Substitutions in a nanobody against a Heliobacteriaceae minor capsid protein

The target was a minor capsid protein from Heliobacteriaceae, possibly a single domain of it.

Target sequence: MKVMDLIQYLCNRVEAVYFANRFPPTGPDDCVVVTIFGGGPPDRNIRRPSFQVMVRSKHPAQAEQKAGEFLDMLHQKRGFQIGSEQVILCNAQNSAPLYAGTDENGRSFYSVNFSILLEVD

Starting nanobody, numbered sequentially along the chain: QWQLVESGGGLVQAGGSLRLSCTASGFIFRLYHMGWYRQTAGNEREWVAFISFNDSTVYADSVKGRFTISRDNAKNTVYLQMNSLKPEDTAVYYCAAFNVEDPDLEHWGQGTPVTVSS

Structure prediction before any mutation:
């Protein structure tokens, strides 16, 4: 699963400004960062990546609400494609967005984390 | 090497309109978010409008309903239509490009001055 294919899927469904892996040095205060992790071990033709959506905003309630939109959209979602790869199931790892702190410019962070089952070949 | 070239700035009376353009070269334009920022003397640079690589738009509260950002990927160009201009919109306007996949790749134009007279 490639991060840009995941961003292409998400950006058509949840309105936000998306970046891969890191927040921009000078970009907009309100944005989201998508990061893919290795997740669980492979099993035959099944892959188990995980990913995080980290939401940043100057307004803590807006960051929490936006993170909740990802959670509501993706939890227990079945039978969709990211790029050319078939997702069998996507589950949220937590019941609610996780508060992830505030930076020195007063911007608040909330994360949502997901586990994916992919079918390959 | 990359370039961002702004144009369309100038002097306009309050209530008037200007259309800023920013033409990009040296990078794959459709992989970048585009934005407009502005700066007045003695102040920090202020975000004005942002258009994502997939055409979603976001505006600062001070310009909502008056300014419209758009992009043309075929021409590698981003626009800012500024209507109902106020003296407080007087600033140097900067075009910026932000890579979606590599956020450290930021590109900034040299700026185009806009003056709104009362």
């Amino acid at each position: 699963m490639k991060v840009m294919d995941l961003i292409q899927y998400l950006c058509n469904r949840v309105e936000a400004v998306y970046f891969a892996n890191r927040f921009p040095p000078t970009g907009p205060d309100d944005c989201v960062v998508v990061t893919i992790f290795g997740g669980g071990p492979p099993d035959r033709n099944i892959r188990r990546p995980s990913f995080q959506v980290m939401v940043r905003s100057k307004h803590p309630a807006q960051a929490e609400q936006k993170a909740g939109e990802f959670l509501d959209m993706l939890h227990q979602k079945r039978g969709f494609q990211i790029g050319s790869e078939q997702v069998i199931l996507c589950n949220a790892q937590n019941s609610a967005p996780l508060y992830a702190g505030t930076d020195e410019n007063g911007r608040s962070f909330y994360s949502v984390n997901f586990s994916i089952l992919l079918e390959v070949d | 090497q990359w370039q961002l070239v702004e144009s369309g700035g100038g002097l306009v009376q309050a209530g008037g309109s200007l259309r800023l353009s920013c033409t990009a070269s040296g990078f794959i334009f459709r992989l970048y978010h585009m934005g407009w920022y502005r700066q007045t003397a003695g102040n920090e640079r202020e975000w004005v409008a942002f258009i994502s690589f997939n055409d979603s738009t976001v505006y600062a509260d001070s310009v909502k309903g008056r300014f419209t950002i758009s992009r043309d990927n075929a021409k590698n160009t981003v626009y800012l239509q500024m209507n109902s201009l106020k003296p407080e919109d007087t600033a140097v306007y900067y075009c910026a490009a932000f890579n979606v996949e590599d956020p450290d790749l930021e590109h900034w134009g040299q700026g185009t001055p806009v003056t709104v007279s009362s």

All structures and effects on binding described here were a model's predictions, presumably reasonable but not measured.

The first design made the substitution V100->I in CDR3, where valine lay against the target's helical M4 and I7 and shared a backbone hydrogen bond with its A20. Predicted binding hardly changed, and the start remained the working design. Isoleucine kept M4 and the hydrogen bond but lost I7, so its extra carbon seemed to add little.

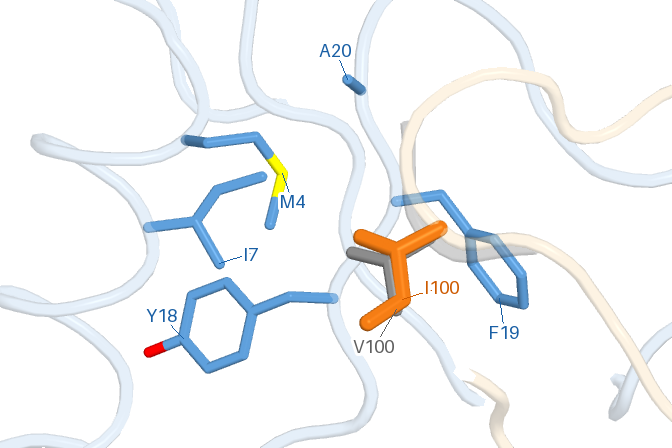
V100->I near target M4, I7 and A20, with the old side chain gray, the new one orange and target residues blue. Here and below, any dashes link polar atoms that lie close in one sampled model; the description keeps to bonds found in a majority of the models.

Next came H33->L/S56->Y/E101->F. H33 in CDR1 had touched target V17 and F19 and hydrogen-bonded to the Y18 backbone, S56 in CDR2 had grazed target E15, and E101 in CDR3 had rested on target M4. The design was about as likely to bind, by the model, and was set aside. The new side chains all reached additional target residues, but the bond to Y18 disappeared, so gains and losses may have cancelled.

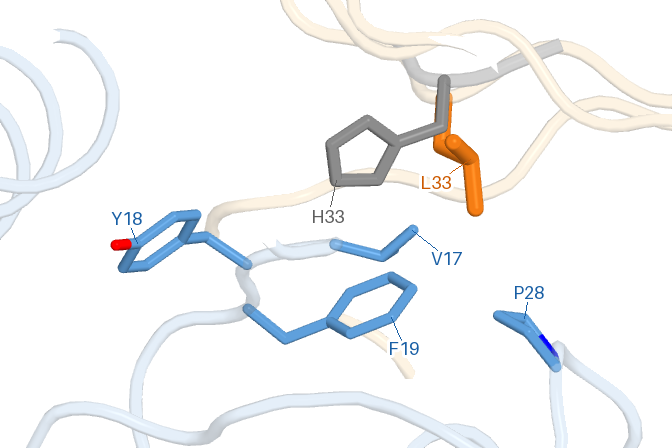
H33->L beside target V17, Y18, F19 and P28.

In T57->D/D102->P/D104->Q, the CDR2 threonine had only brushed target E15, while both CDR3 aspartates had formed salt bridges with target R22. This was a far poorer predicted binder. P102 and Q104 found other contacts on that target loop, but neither could pair with its positive charge, and D57 brought a negative charge close to target E15. Electrostatics probably explained the loss, though no single substitution could be blamed.

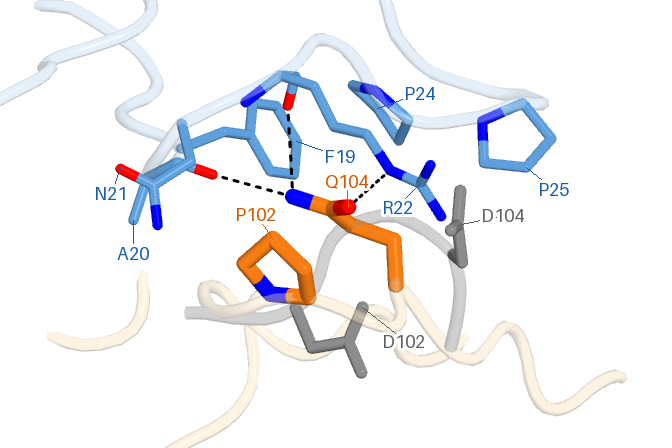
D102->P/D104->Q near target A20, N21, R22 and P24.

S56->A removed the hydroxyl from the CDR2 serine at the edge of target E15. It was predicted to strengthen binding, and this became the working design. Alanine settled against target E15 and A16, while binder W47 gained contact with target P28 and D29, and binder V58 with target V17. A small nonpolar side chain may have let this whole face sit closer.

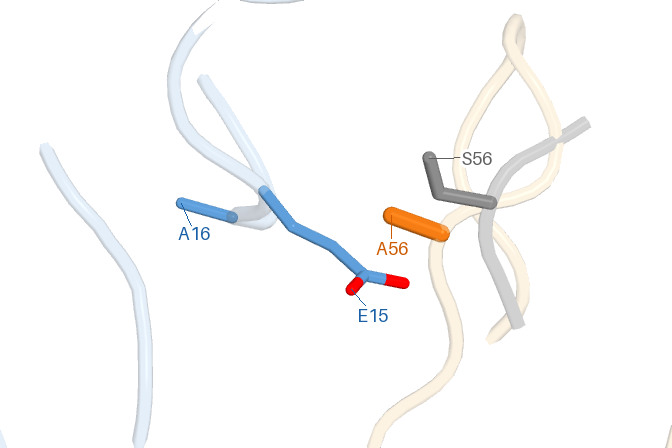
S56->A beside target E15 and A16.

N54->L replaced a CDR2 asparagine that touched the target's helical C11 and hydrogen-bonded to its backbone. By the model, the nanobody became much less likely to bind. Leucine still touched C11 but had no polar group to offer, suggesting that the hydrogen bond mattered more than filling the space.

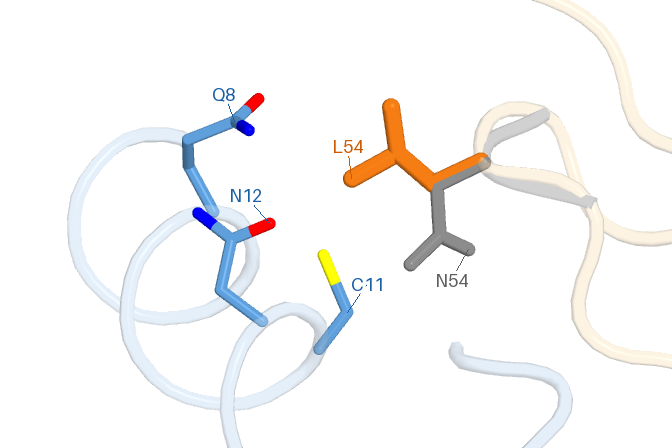
N54->L near target Q8, C11 and N12.

F53->S/V58->R/P103->Y changed three nonpolar residues. In CDR2, F53 had covered target I7 and C11, and V58 had met target V17. In CDR3, P103 had lain against target F19, R22 and P24. The combination was predicted to weaken binding greatly. R58 gained a salt bridge with target E15, and Y103 hydrogen-bonded to target R22 and F23, but S53 made no lasting contact. Uncovering the helix may have outweighed the new bonds, or the larger side chains may have fitted poorly.

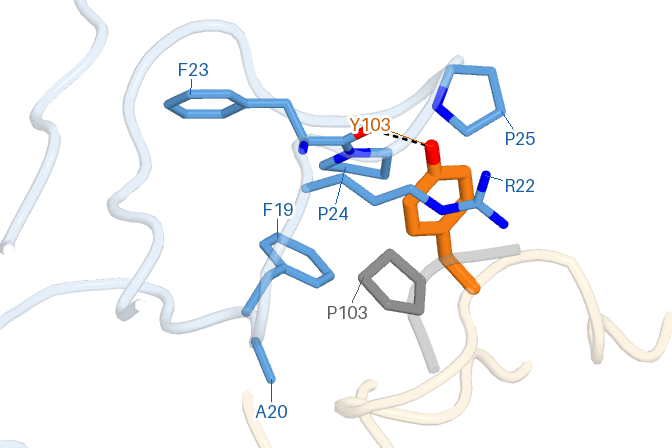
P103->Y along target R22, F23, P24 and P25.

F50->P exchanged a CDR2 aromatic ring that rested on target V17 and P28. The result was a comparable predicted binder and was not carried forward. Proline reached both residues, so a smaller nonpolar ring apparently sufficed.

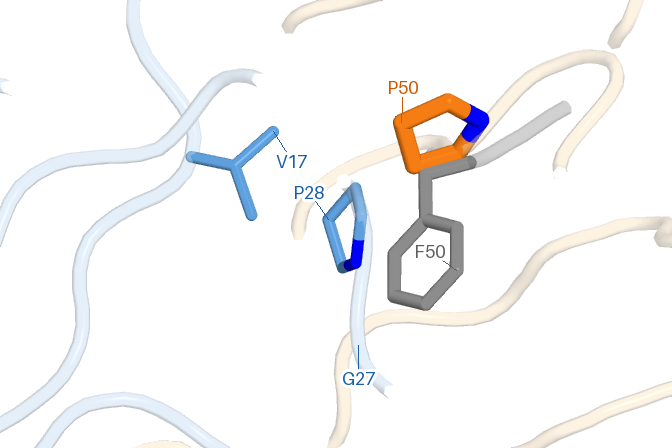
F50->P near target V17, G27 and P28.

H33->Y/N54->S/T57->A altered the two residues bonded to the target backbone at Y18 and C11, along with the threonine near target E15. Predicted binding weakened sharply. Y33 preserved the bond to Y18 and A57 remained peripheral, but S54 lost the bond to C11 and scarcely reached it. This echoed the leucine result at position 54, although the other substitutions could have contributed.

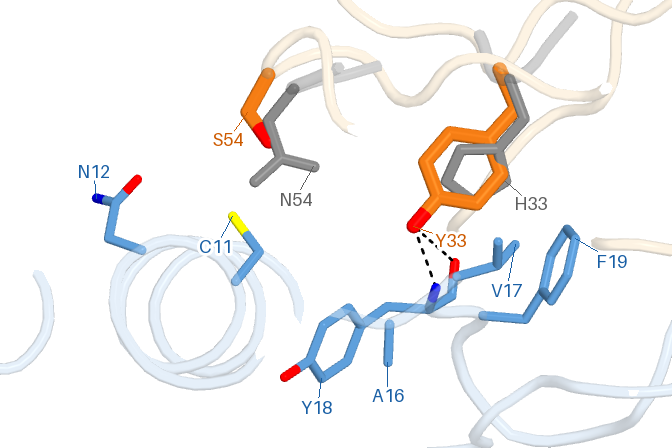
H33->Y/N54->S with target C11, V17, Y18 and F19.

F53->Y added a hydroxyl to the CDR2 ring lying on target I7 and C11. The model found this design about equally likely to bind, and the working design stayed. Tyrosine held both contacts and hydrogen-bonded to target Q8, a bond that perhaps only repaid the cost of displacing water.

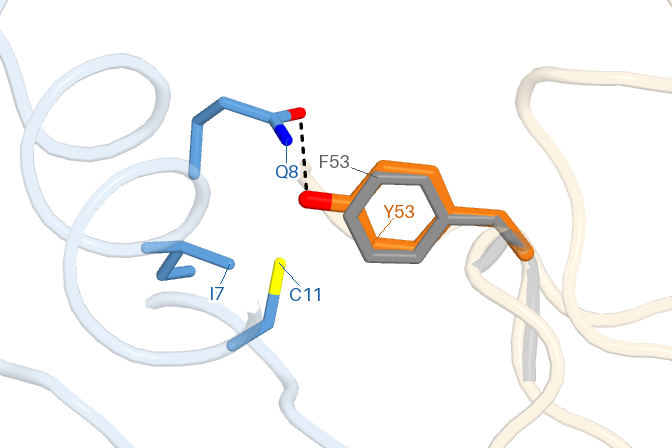
F53->Y against target I7, Q8 and C11.

P103->A trimmed the CDR3 proline that met target F19, R22 and P24. Predicted binding was essentially unaffected, and proline was retained. Alanine gave up F19 but kept the other two, implying that the ring was dispensable.

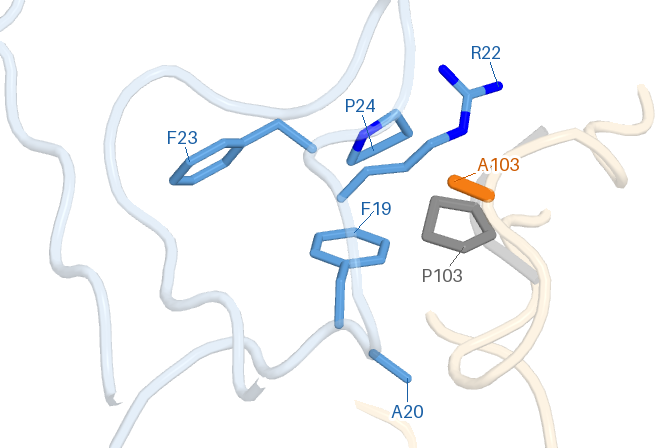
P103->A near target F19, R22 and P24.

D104->E lengthened the CDR3 acid paired with target R22. It gave neither a better nor a poorer predicted binder and was not adopted. Glutamate maintained the salt bridge and also touched target P25, so charge seemed more important than length.

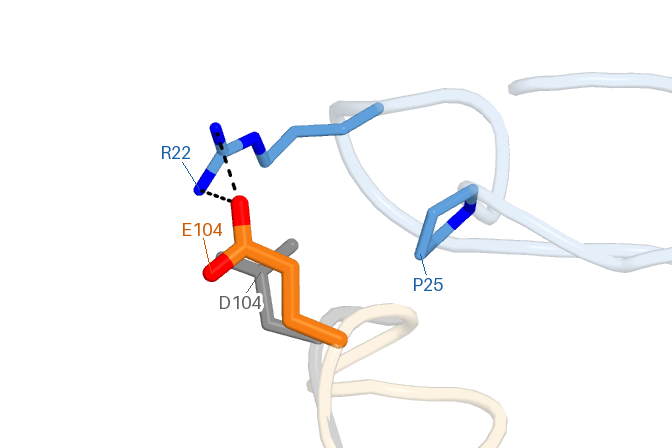
D104->E beside target R22 and P25.

V100->Y/D104->E/E106->S combined that substitution with two others in CDR3. V100 had contacted target M4, I7 and A20, and E106 had hydrogen-bonded to both the side chain and backbone of target T26. This design was less likely to bind, by the model. S106 lost hold of the target, and Y100 reached target F19 while binder F98 lost it. Since D104->E alone was neutral, the missing T26 bonds or crowding by tyrosine were the likelier causes.

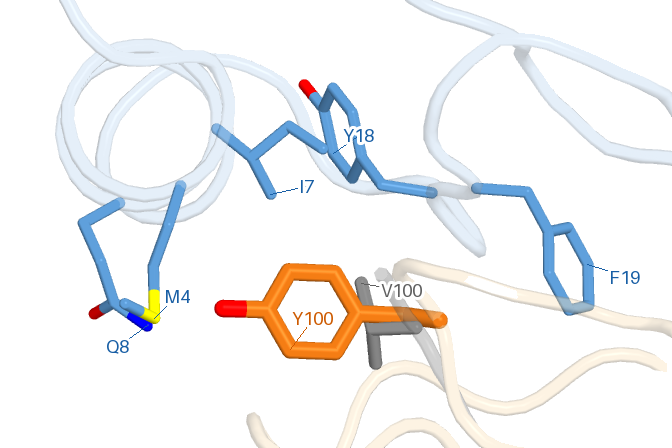
V100->Y near target M4, I7 and F19.

N99->I changed a CDR3 residue in only glancing contact with target F19. It was predicted to weaken binding. Isoleucine was just as marginal, while binder F53 lost target I7 and binder V100 gained target F19. Its own contacts did not explain the result, but asparagine may have helped shape the loop.

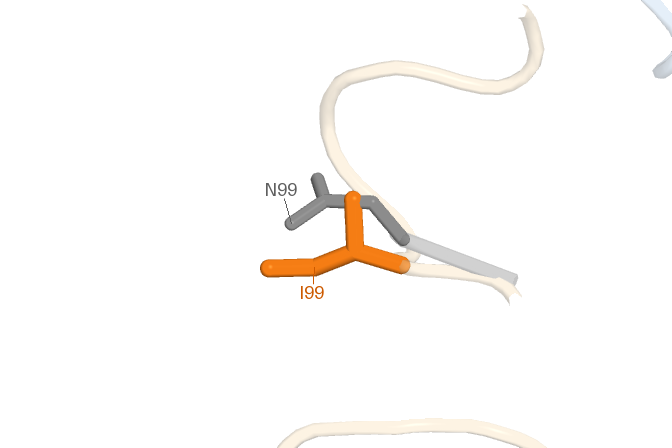
N99->I, with no target residue close enough to be drawn.

D102->E extended a CDR3 acid that, in the working design, only skimmed target R22. Predicted binding stayed level, so aspartate remained. Glutamate also hardly reached R22, which suggested that D104 was the arginine's main partner.

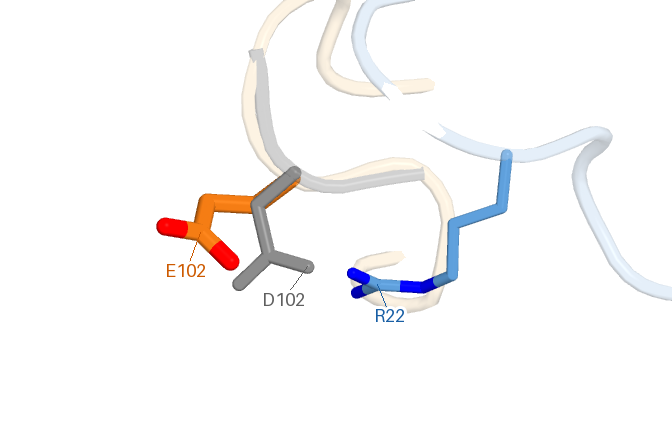
D102->E near target R22.

V100->P returned to the CDR3 valine on target M4 and I7, with its backbone bond to target A20. The result was a better predicted binder and became the working design. Proline lost I7 but kept M4 and the backbone bond, which its carbonyl could still accept, and binder F98 gained target P24. Because proline restricts backbone motion, it may have held the loop in a suitable shape, as isoleucine and tyrosine would not.

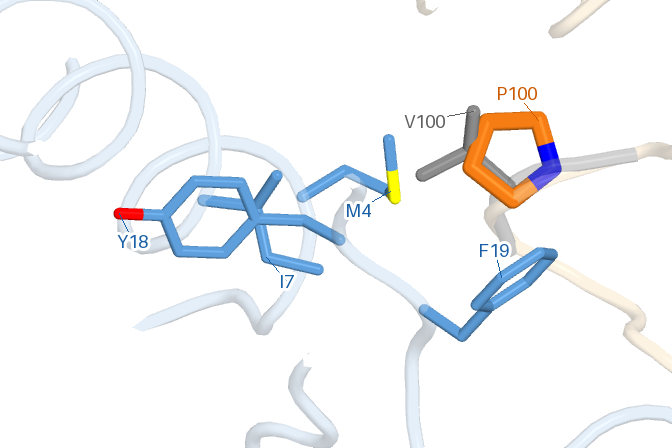
V100->P near target M4, I7, Y18 and F19.

H33->N replaced the CDR1 histidine lying along the target strand at V17, Y18 and F19. The design was about as likely to bind, by the model, and was not kept. Asparagine lost V17 but preserved the F19 contact and the bond to the Y18 backbone, apparently covering most of histidine's role.

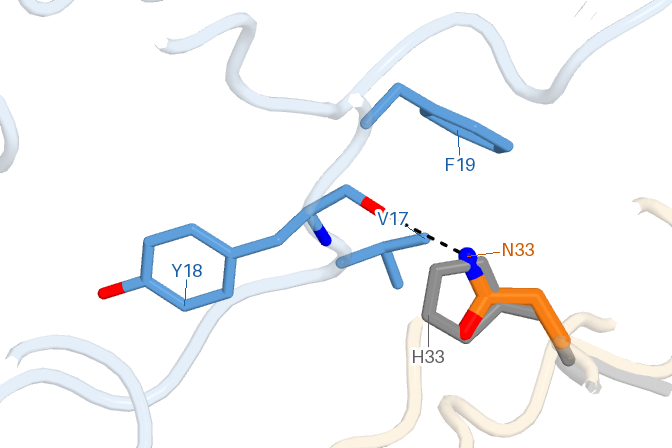
H33->N along target V17, Y18 and F19.

F98->E put an acid in place of the CDR3 ring that sat against target F19, P24 and T26. A much poorer predicted binder resulted. Glutamate made only faint contact with all three, and binder W47 lost its hold on target D29. A charged group was probably ill suited to this largely nonpolar patch.

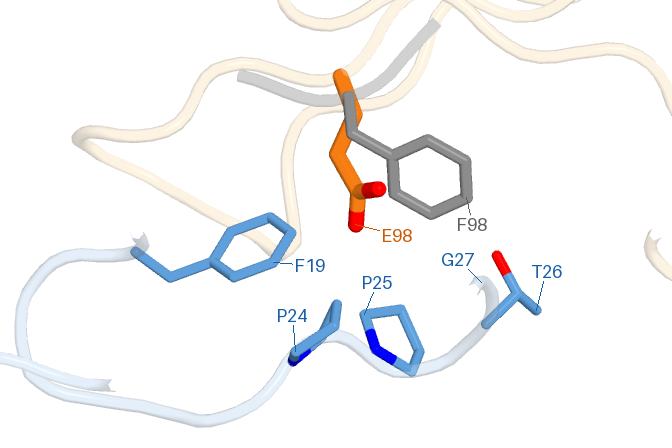
F98->E among target F19, P24 and T26.

A56->V enlarged the CDR2 alanine nestled against target E15 and A16. The model rated this design less likely to bind. Valine lost A16, and binder W47 and V58 lost contacts too. Tyrosine had been tolerated here alongside other substitutions, so branching close to the backbone was a likelier problem than size alone.

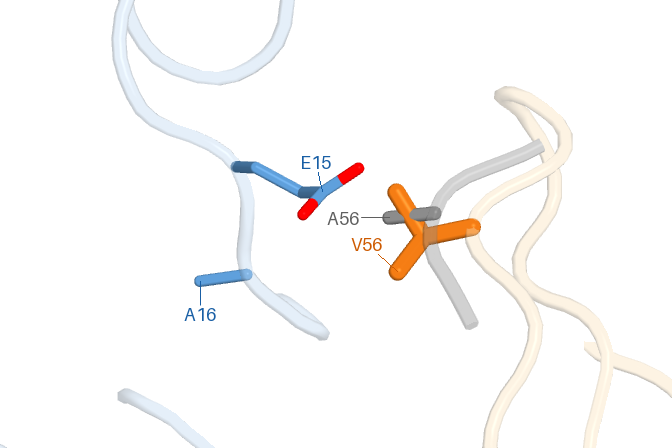
A56->V beside target E15 and A16.

Y32->W/F53->Y/F98->H exchanged an aromatic residue in each CDR. Y32 had made no stable contact, F53 had lain on target I7 and C11, and F98 on target F19, P24 and T26. Together they were predicted to strengthen binding, and all three were kept. W32 stayed off the target, Y53 touched target I7 and hydrogen-bonded to Q8, and H98 retained target F19 and T26 while bonding to the T26 backbone. Binder N54 also gained a hydrogen bond to target N12. Rings with polar groups may have suited these sites, but F53->Y alone had been neutral earlier and the others were never tested singly, so the credit belonged to the set.

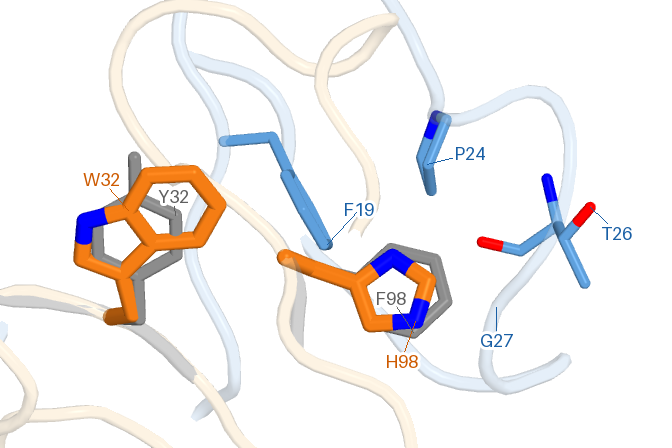
Y32->W/F98->H with target F19, P24, T26 and G27.

That design was the best overall, carrying Y32->W/F53->Y/S56->A/F98->H/V100->P, and it was a far better predicted binder than the start.

Final sequence: QWQLVESGGGLVQAGGSLRLSCTASGFIFRLWHMGWYRQTAGNEREWVAFISYNDATVYADSVKGRFTISRDNAKNTVYLQMNSLKPEDTAVYYCAAHNPEDPDLEHWGQGTPVTVSS

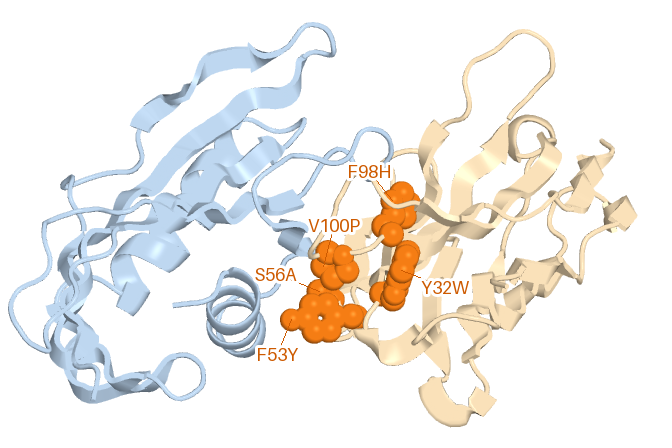
The whole final complex, with the target pale blue, the binder pale orange and side chains that differ from the start as orange spheres.

The predictions favored a binder that covered the target's helix, its V17 to F19 strand and the following loop, while hydrogen-bonding to exposed backbone. Against the helix, that meant an aromatic ring at binder position 53, asparagine at 54 and proline at 100. Along the strand and just before it, they favored a hydrogen-bonding side chain at 33, nonpolar contact at 50 and 58, and alanine at 56. At the loop, they favored a ring at 98 (histidine in the best design, together with W32 and Y53), an acid at 104 for target R22 and probably glutamate at 106 for target T26, supported by the binder's framework residues Y37, W47 and W108.

The predictions argued against losing the hydrogen bond from binder N54, or placing an acid at 98, valine at 56 or isoleucine at 99. Less certainly, because the substitutions came in groups, they also argued against removing the ring at 53, neutralizing the acids near target R22 or adding negative charge beside target E15.